# A nanobody against bacteriophage HK97 gp40

The starting design was a nanobody that lay across the strands of bacteriophage HK97 gp40 and touched an adjoining loop, using all three CDRs and some framework. Every structure and binding effect described here was inferred by computation rather than observed.

Target sequence: MAHSITVKLNKPAREFQAGESIGFNVRAGVQYYDRQSKKKEWTNYSAAVFARPGPQADYYRSVLVEGSIVELTGDSIKVDVYQGNNGQTNTLELQNAKIGFVSSGQQQSSQATSGAEQFDDSIPF

Starting nanobody: QVQLVESGGGLVQAGGSLRLSCAASGRIDDDILMGWYRQAPGKQRELVAAIFLDGLTIYGDFVKGRFTISRGNAKNTVYLQMNSLSVEDTAVYYCAAREPRDGEIIKLSPEGYDYWGQGTQVTVSS

In silico complex, binder last:
């Protein structure tokens, strides 16, 4: 089955090269309100997406940048637990991830907000 | 400075298993990349496995699912579980570390690493 997330990148993907493989380590957080702690908390996600050298790698490099909205789909999730200097960090790592939808300011003529943000008009009078 | 000390090498029969450990000491940044490399006689040092801080793991093609890199509960230790060993796995195994830097392509070849351990010999007999 697929696990899909759509995230806004706060930093460019970390590009790496292993032999002839070109990879992009996409790191992103998704914020949520935690009612128990009464504050916004973060779920951290990580994924690697691989590209063939040339046009595909160039495209990934151009769109996996700060501000882009990216859909990532993996076939499973691994939970990674890391003890850092500032406490424990949990990260959900999408396995065998692929890029789906991308919305980048450089790639797309934006019409996304021209209709103004619609408040849900299911609200009764 | 970061110092790396490997352990767990030795002699093992083909088909056997070994677990290598690498302990890091010194000033260790939270965003450190660690990995295992190996060098057989007459060959260049090659990637066995690397693990990014966020848990992403990358393996050399020859591993074919036989080896697993992992971290201990603390940031200071990485392990390499080596299963189904063959004589072609005979090499000196090195622990390596580097700090990822923004804007730089991370090369997982040996020249991309800042710190190296002394190496531990793994010998696989038939």
């Amino acid at each position: 089955m697929a696990h899909s997330i759509t995230v806004k990148l706060n930093k460019p993907a970390r590009e790496f090269q292993a032999g002839e493989s070109i990879g992009f380590n996409v790191r992103a957080g998704v914020q949520y309100y935690d009612r128990q702690s009464k504050k916004k908390e973060w779920t951290n996600y990580s994924a690697a997406v691989f590209a063939r050298p040339g046009p595909q790698a160039d495209y990934y490099r151009s769109v996996l940048v700060e501000g882009s909205i990216v859909e990532l789909t993996g076939d499973s999730i691994k939970v990674d637990v890391y003890q850092g200097n500032n406490g424990q960090t949990n990260t959900l790592e999408l396995q065998n991830a692929k890029i789906g939808f991308v919305s980048s300011g450089q790639q797309q003529s934006s019409q996304a907000t021209s209709g103004a943000e619609q408040f849900d008009d299911s609200i009764p009078f | 400075q970061v110092q790396l000390v490997e352990s767990g090498g030795g002699l093992v029969q083909a088909g056997g298993s070994l677990r290598l450990s690498c302990a890091a000491s010194g000033r260790i940044d939270d965003d450190i990349l660690m990995g295992w490399y190996r060098q057989a006689p007459g060959k260049q040092r090659e990637l066995v496995a690397a693990i990014f801080l966020d848990g992403l793991t990358i393996y050399g093609d020859f591993v074919k699912g036989r080896f697993t890199i992992s971290r201990g509960n603390a940031k200071n230790t990485v392990y390499l579980q080596m299963n189904s060993l063959s004589v072609e796995d005979t090499a000196v195994y090195y622990c390596a570390a580097r700090e990822p830097r923004d804007g730089e392509i991370i090369k997982l070849s040996p020249e991309g690493y800042d710190y190296w351990g002394q190496g531990t010999q793994v010998t696989v007999s038939s």

Numbering is sequential along each chain, not by an antibody scheme, and residues belong to the nanobody unless marked as the target's.

In CDR1, D30 hydrogen-bonded to target Y82 and N85, and D31 formed a salt bridge with target R14. CDR2 set F52, L56 and I58 against target F16, and D54 among target N25, R27 and S46. CDR3 paired backbone to backbone with target E15 and Q17, while framework R71 made a salt bridge with target D80.

## The target's E15–Q17 strand and Y82

Step 1 was D29S/L53S/I106V. D29 had no stable contact, L53 lay against target Y82, and I106 against target R14 and F16. The combination was predicted to be beneficial and became the best design so far.

S53 and V106 kept their predecessors' contacts, and S29 grazed target Y82. D30 gained contact with target G84, and G55 a backbone hydrogen bond to target E93. Smaller side chains may have let the loops settle closer, although no single replacement could be credited.

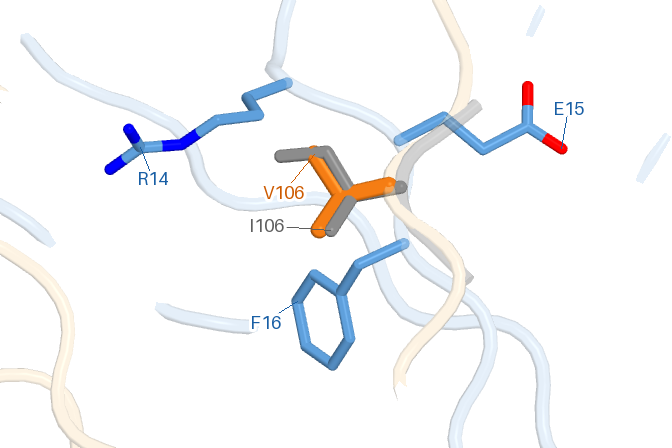
I106V beside target R14, E15 and F16, with the old side chain gray, the new one orange and target residues blue. Only one of the repeated predictions is pictured each time, with dashes for its possible hydrogen bonds; the text goes by what most predictions agree on, which may be fewer bonds.

Step 2, I105T/K107R, changed an isoleucine resting on target E15 and F16 and a lysine that brushed target Q17. It was predicted to be strongly deleterious and was dropped. No reliable pose emerged, so new contacts could not be assigned. Threonine, being smaller and more polar, may have covered the target's aromatic ring less well.

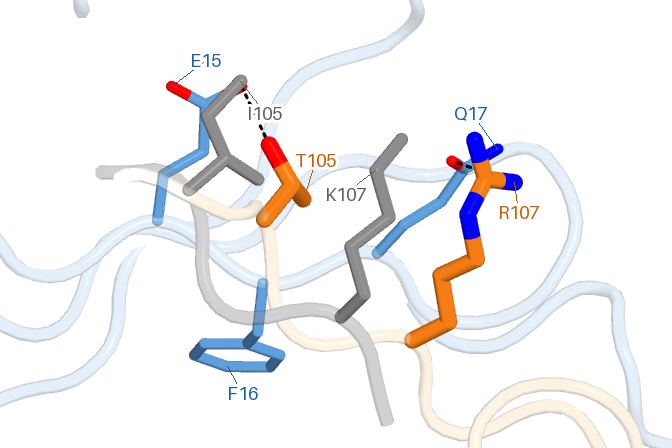
I105T/K107R with target E15, F16 and Q17.

In step 3, S53I/V106Y, the old serine touched target Y82, while the valine met target R14 and F16 and shared backbone hydrogen bonds with target E15 and Q17. This pair was predicted to be very damaging. The variant could not be placed with confidence, perhaps because the larger side chains crowded the interface and disturbed the backbone pairing.

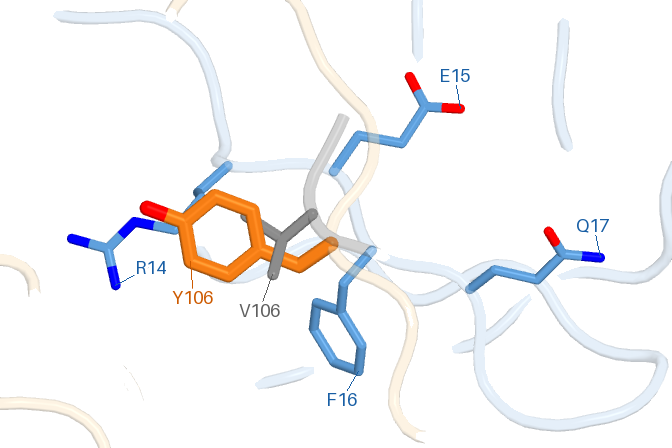
V106Y alongside target R14, E15, F16 and Q17.

## Around target R14 and R27

Step 4 introduced D31L/F52M/I105P. In the step 1 design, D31 formed salt bridges with target R14 and R27, F52 leaned on target R14 and F16, and I105 on target E15 and F16. The set was predicted to be highly deleterious and gave no dependable pose. Lost charge, a lost aromatic ring and a proline constraining the backbone beside the paired strand were all plausible causes.

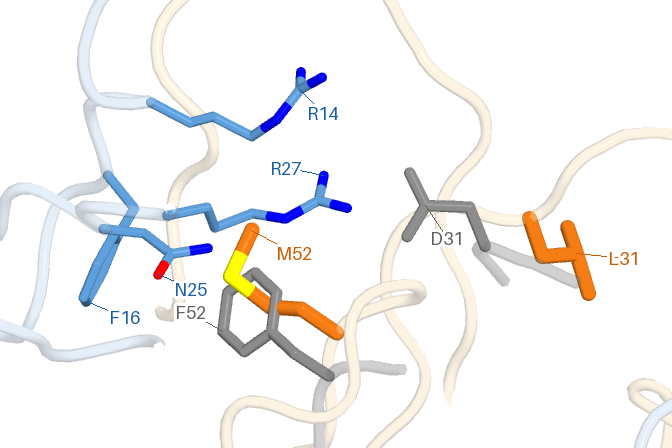
D31L/F52M near target R14, F16 and R27.

D31N/D54E/L108D followed in step 5. D31 paired with both target arginines. D54 had a salt bridge to target R14 and hydrogen bonds to target N25 and S46, and L108 covered target F16 and A18. Together the replacements were predicted to be severely damaging, leaving the pose unresolved. Even conservative changes could have mattered, since asparagine lacks aspartate's charge and glutamate holds it farther out. L108D also put a charge where a nonpolar contact had been.

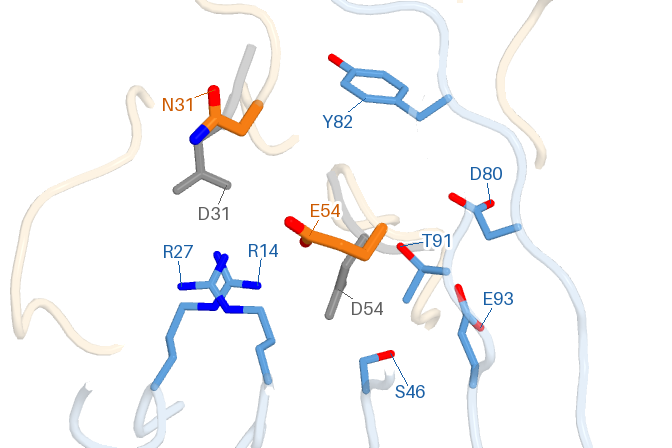
D31N/D54E laid onto the earlier design's pose, near target R14, R27 and S46.

Step 6, D31I/D54N, replaced only the two aspartates that paired with target R14. This was predicted to be strongly deleterious. No trustworthy complex was obtained, and the likeliest reason was that the target's arginines had lost their negative partners, though the share of each aspartate remained unknown.

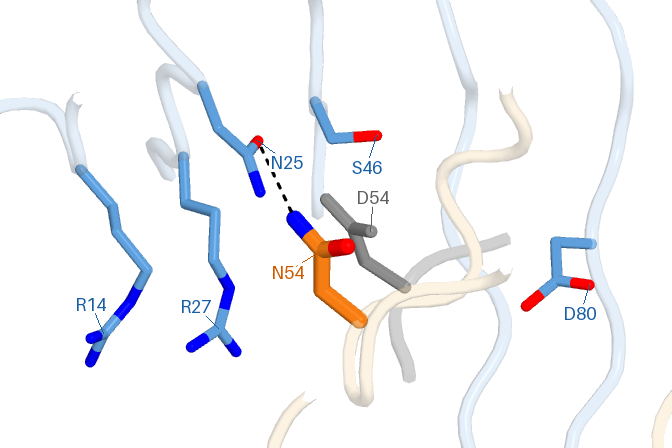
D54N among target R14, N25, R27 and S46.

## The target's G84–N86 loop

Step 7 combined D30L/L108V. D30 touched target G84 and hydrogen-bonded to both the side chain and backbone of target N85, while L108 lay over target F16 and A18. The change was predicted to be very damaging, and the nanobody's position became uncertain. Leucine cannot make aspartate's side-chain hydrogen bonds, and valine may have been too short to cover the nonpolar patch.

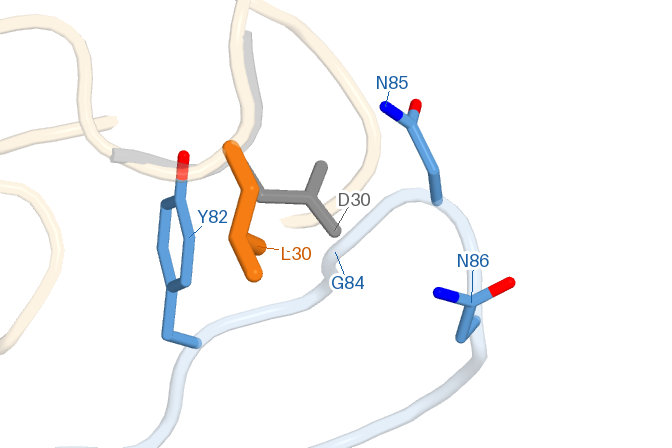
D30L laid onto the earlier design's pose, beside target Y82, G84, N85 and N86.

## CDR2 and CDR3 across the target's strands

Step 8, still built on the step 1 design, was D54N/K107Y/Y113F. D54 bonded to target R14, N25 and S46, K107 scarcely reached target Q17, and Y113 had no lasting contact. The trio was predicted to be highly deleterious. Without a credible pose the cause stayed open, but one reading was that asparagine's hydrogen bonding could not make up for the missing charge.

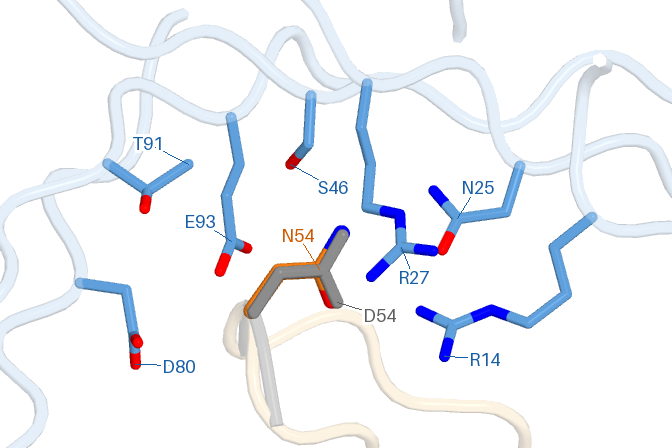
D54N superimposed on the earlier design's pose, with target R14, N25, R27 and S46.

In step 9, D54A/I105H removed the carboxylate facing target R14, N25 and S46 and the isoleucine on target E15 and F16. It was predicted to be severely damaging, with no clear binding arrangement. Alanine offers neither charge nor side-chain hydrogen bonds, and the flat, polar histidine may have fitted poorly in isoleucine's place.

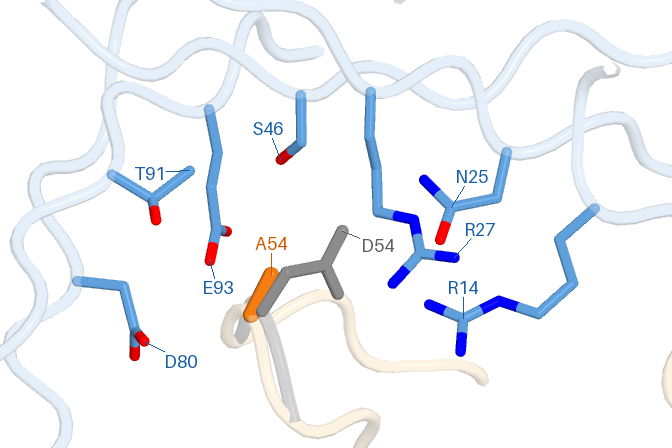
D54A laid onto the earlier design's pose, among target R14, N25, R27 and S46.

Step 10 was S53G/D54N/Y113F. S53 rested on target Y82, D54 occupied its polar site by target R14, and Y113 had no steady partner. These replacements were predicted to be strongly deleterious, and no pose could be trusted. The charge at position 54 was again a suspect, and glycine might also have loosened CDR2.

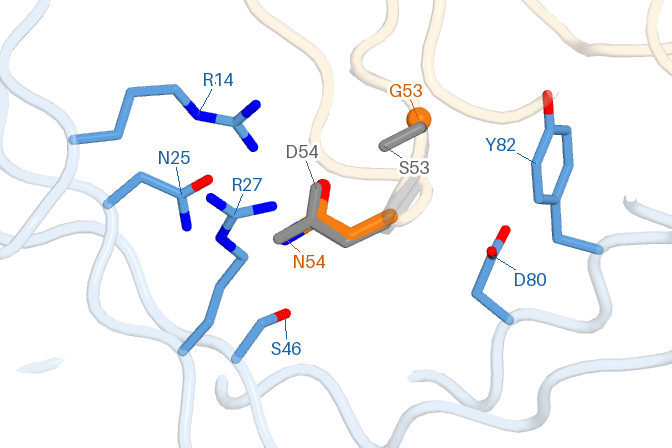
S53G/D54N set onto the earlier design's pose, near target R14, N25, S46 and Y82.

Step 11 paired K107R/Y113F. The lysine made only glancing contact with target Q17, and the tyrosine had no consistent contact. The pair was predicted to be advantageous, and it was carried forward with the step 1 replacements as the best design so far.

R107 now hydrogen-bonded to target Q17, plausibly through arginine's longer reach and additional donors. F113 still had no steady contact, but an indirect contribution could not be excluded. Since K107R had also appeared in step 2, suspicion for that loss shifted toward I105T.

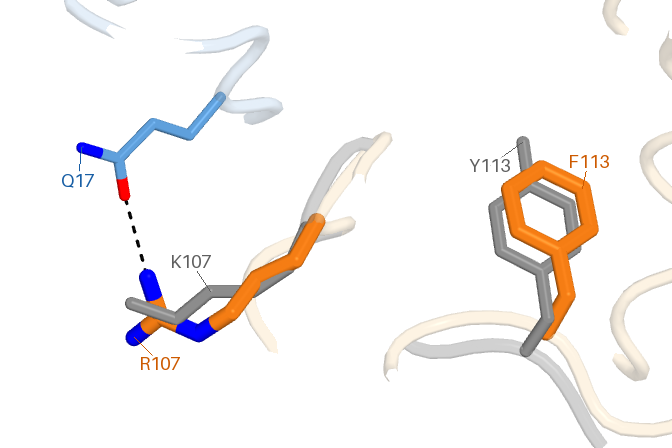
K107R/Y113F shown with target Q17.

Step 12 applied D30Q/F52E/T57D to this new design. D30 held the loop at target N85, F52 lay against target R14 and F16, and T57 skimmed target K78. The result was predicted to be very damaging, and the complex could not be modelled reliably. Although both new acids replaced residues near positive target side chains, any attraction apparently failed to offset other costs, such as losing the aromatic ring.

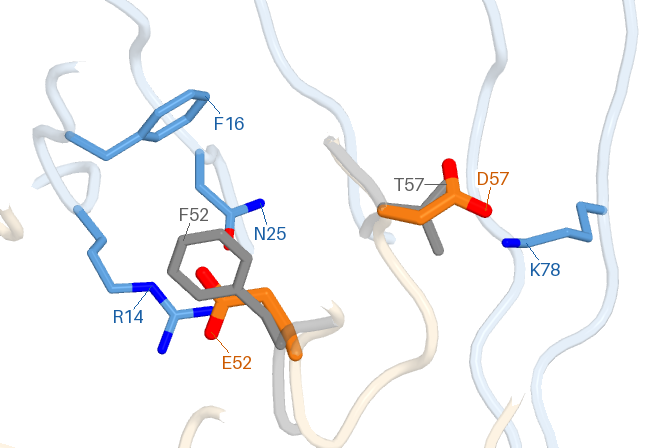
F52E/T57D laid onto the earlier design's pose, with target R14, F16 and K78.

Step 13, F52Y/D54G/I105L, altered two residues touching target F16 and the aspartate bonded to target R14, N25 and S46. It was predicted to be highly deleterious and yielded no convincing pose. Removing the side chain at position 54 was the most drastic change chemically, but the added hydroxyl at 52 or the shifted branch at 105 could also have hurt.

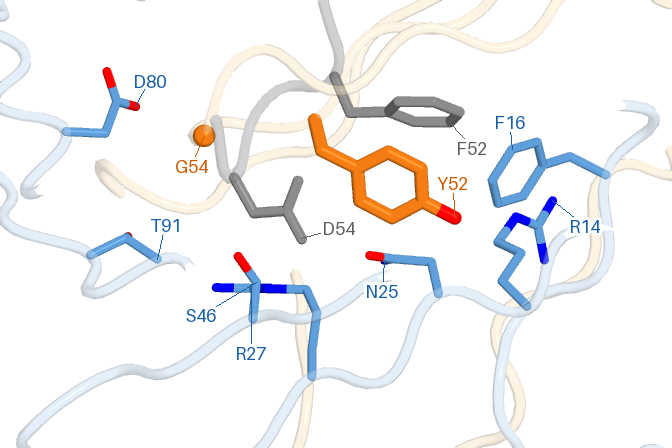
F52Y/D54G near target R14, F16, N25 and S46.

In step 14, D54N/I105T changed the aspartate paired with target R14 and the isoleucine lying on target E15 and F16. The two were predicted to be severely damaging together. Placement was again uncertain, possibly because a charged contact and a nonpolar one had been weakened at once.

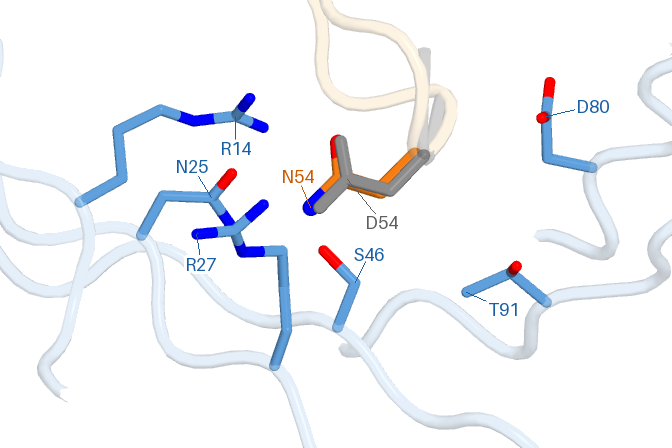
D54N overlaid on the earlier design's pose, beside target R14, N25, R27 and S46.

Step 15 was D54L/G55W/V106D. D54 sat by target R14, N25 and S46, G55 lightly touched target K78, D80 and E93, and V106 lay on target R14 and F16. This set was predicted to be strongly deleterious, with no pose firm enough to interpret. Each replacement had a plausible cost: leucine in a polar site, tryptophan where there had been no side chain, and a charge against the target's aromatic ring.

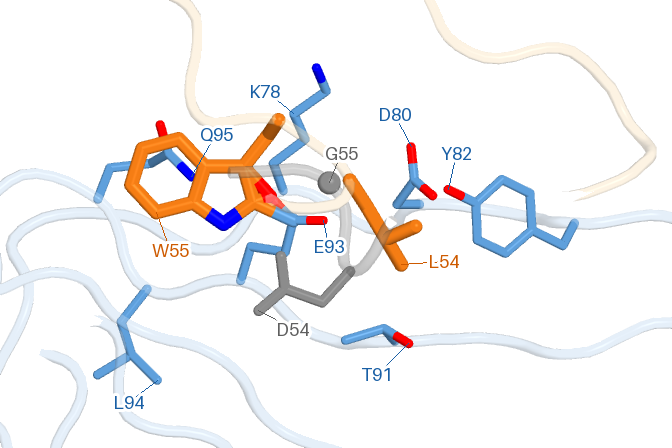
D54L/G55W with target K78, D80, Y82 and E93.

## The CDR1 and CDR3 contacts

Step 16 made S29F/I105T in the step 11 design. S29 brushed target Y82 and N85, and I105 rested on target E15 and F16. The pair was predicted to be deleterious, though less so than the earlier losses, and was not kept.

T105 touched the same target residues as isoleucine, F29 only grazed target Y82, and I28 lost a backbone hydrogen bond to target N85. Threonine was thus compatible with the pose here. The cost may have come from its smaller nonpolar surface, from a disturbed CDR1, or from both.

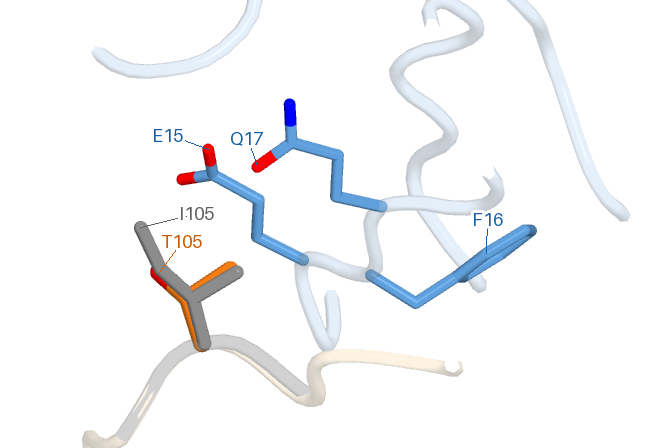
I105T beside target E15, F16 and Q17.

Step 17, D30Q/R107L, replaced the aspartate bonded to target Y82 and N85 and the arginine bonded to target Q17. It was predicted to be damaging and was set aside.

Q30 merely skimmed target N86, and L107 lay against target Q17 without the hydrogen bond. I28 lost its bond to target N85 and S53 its contact with target Y82, which framework K75 now touched. Glutamine's extra length or missing charge may have unseated CDR1, although its effect could not be separated from that of R107L.

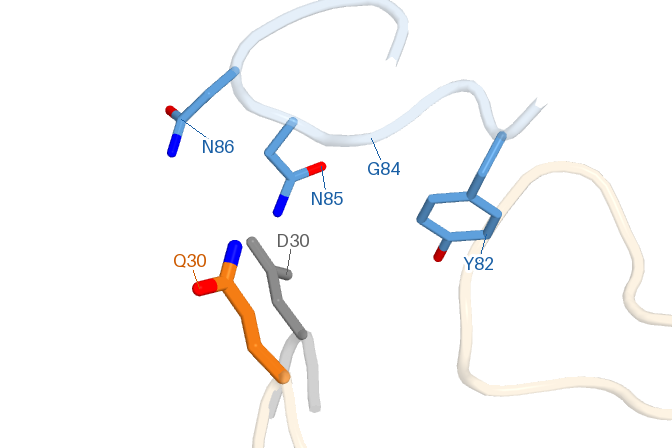
D30Q near target Y82, G84, N85 and N86.

## The interface as a whole

The best design overall came from step 11 and carried D29S/L53S/I106V/K107R/Y113F. Relative to the start, these replacements were together predicted to be highly beneficial, although confidence in the modelled interface was only moderate.

Final nanobody: QVQLVESGGGLVQAGGSLRLSCAASGRISDDILMGWYRQAPGKQRELVAAIFSDGLTIYGDFVKGRFTISRGNAKNTVYLQMNSLSVEDTAVYYCAAREPRDGEIVRLSPEGFDYWGQGTQVTVSS

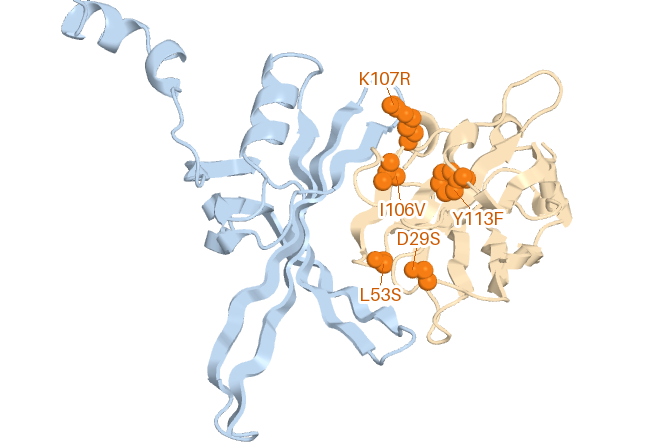
The whole final complex, with the target pale blue, the nanobody pale orange and side chains that differ from the start as orange spheres.

The predictions favored aspartates at binder positions 31 and 54, facing target R14 and R27, with D54 also hydrogen-bonding to target N25 and S46. Every variant that replaced either fared much worse, though always alongside other replacements. They also favored aspartate at position 30, where a short hydrogen-bond acceptor suited the loop around target N85.

Around target F16, the preferred side chains were nonpolar: F52, L56, I58, I105 and V106, with L108 on target A18. The backbones of V106 and L108 paired with the target strand, and arginine at 107 added a hydrogen bond to target Q17. A small serine sufficed at 53 against target Y82, while framework R71 paired with target D80. L56, I58 and R71 were never varied, so their roles rested on modelled contacts alone.

The predictions disfavored combinations that neutralized or lengthened the interface aspartates, put polar or charged side chains against target F16, or added bulk at positions 53, 55 and 106.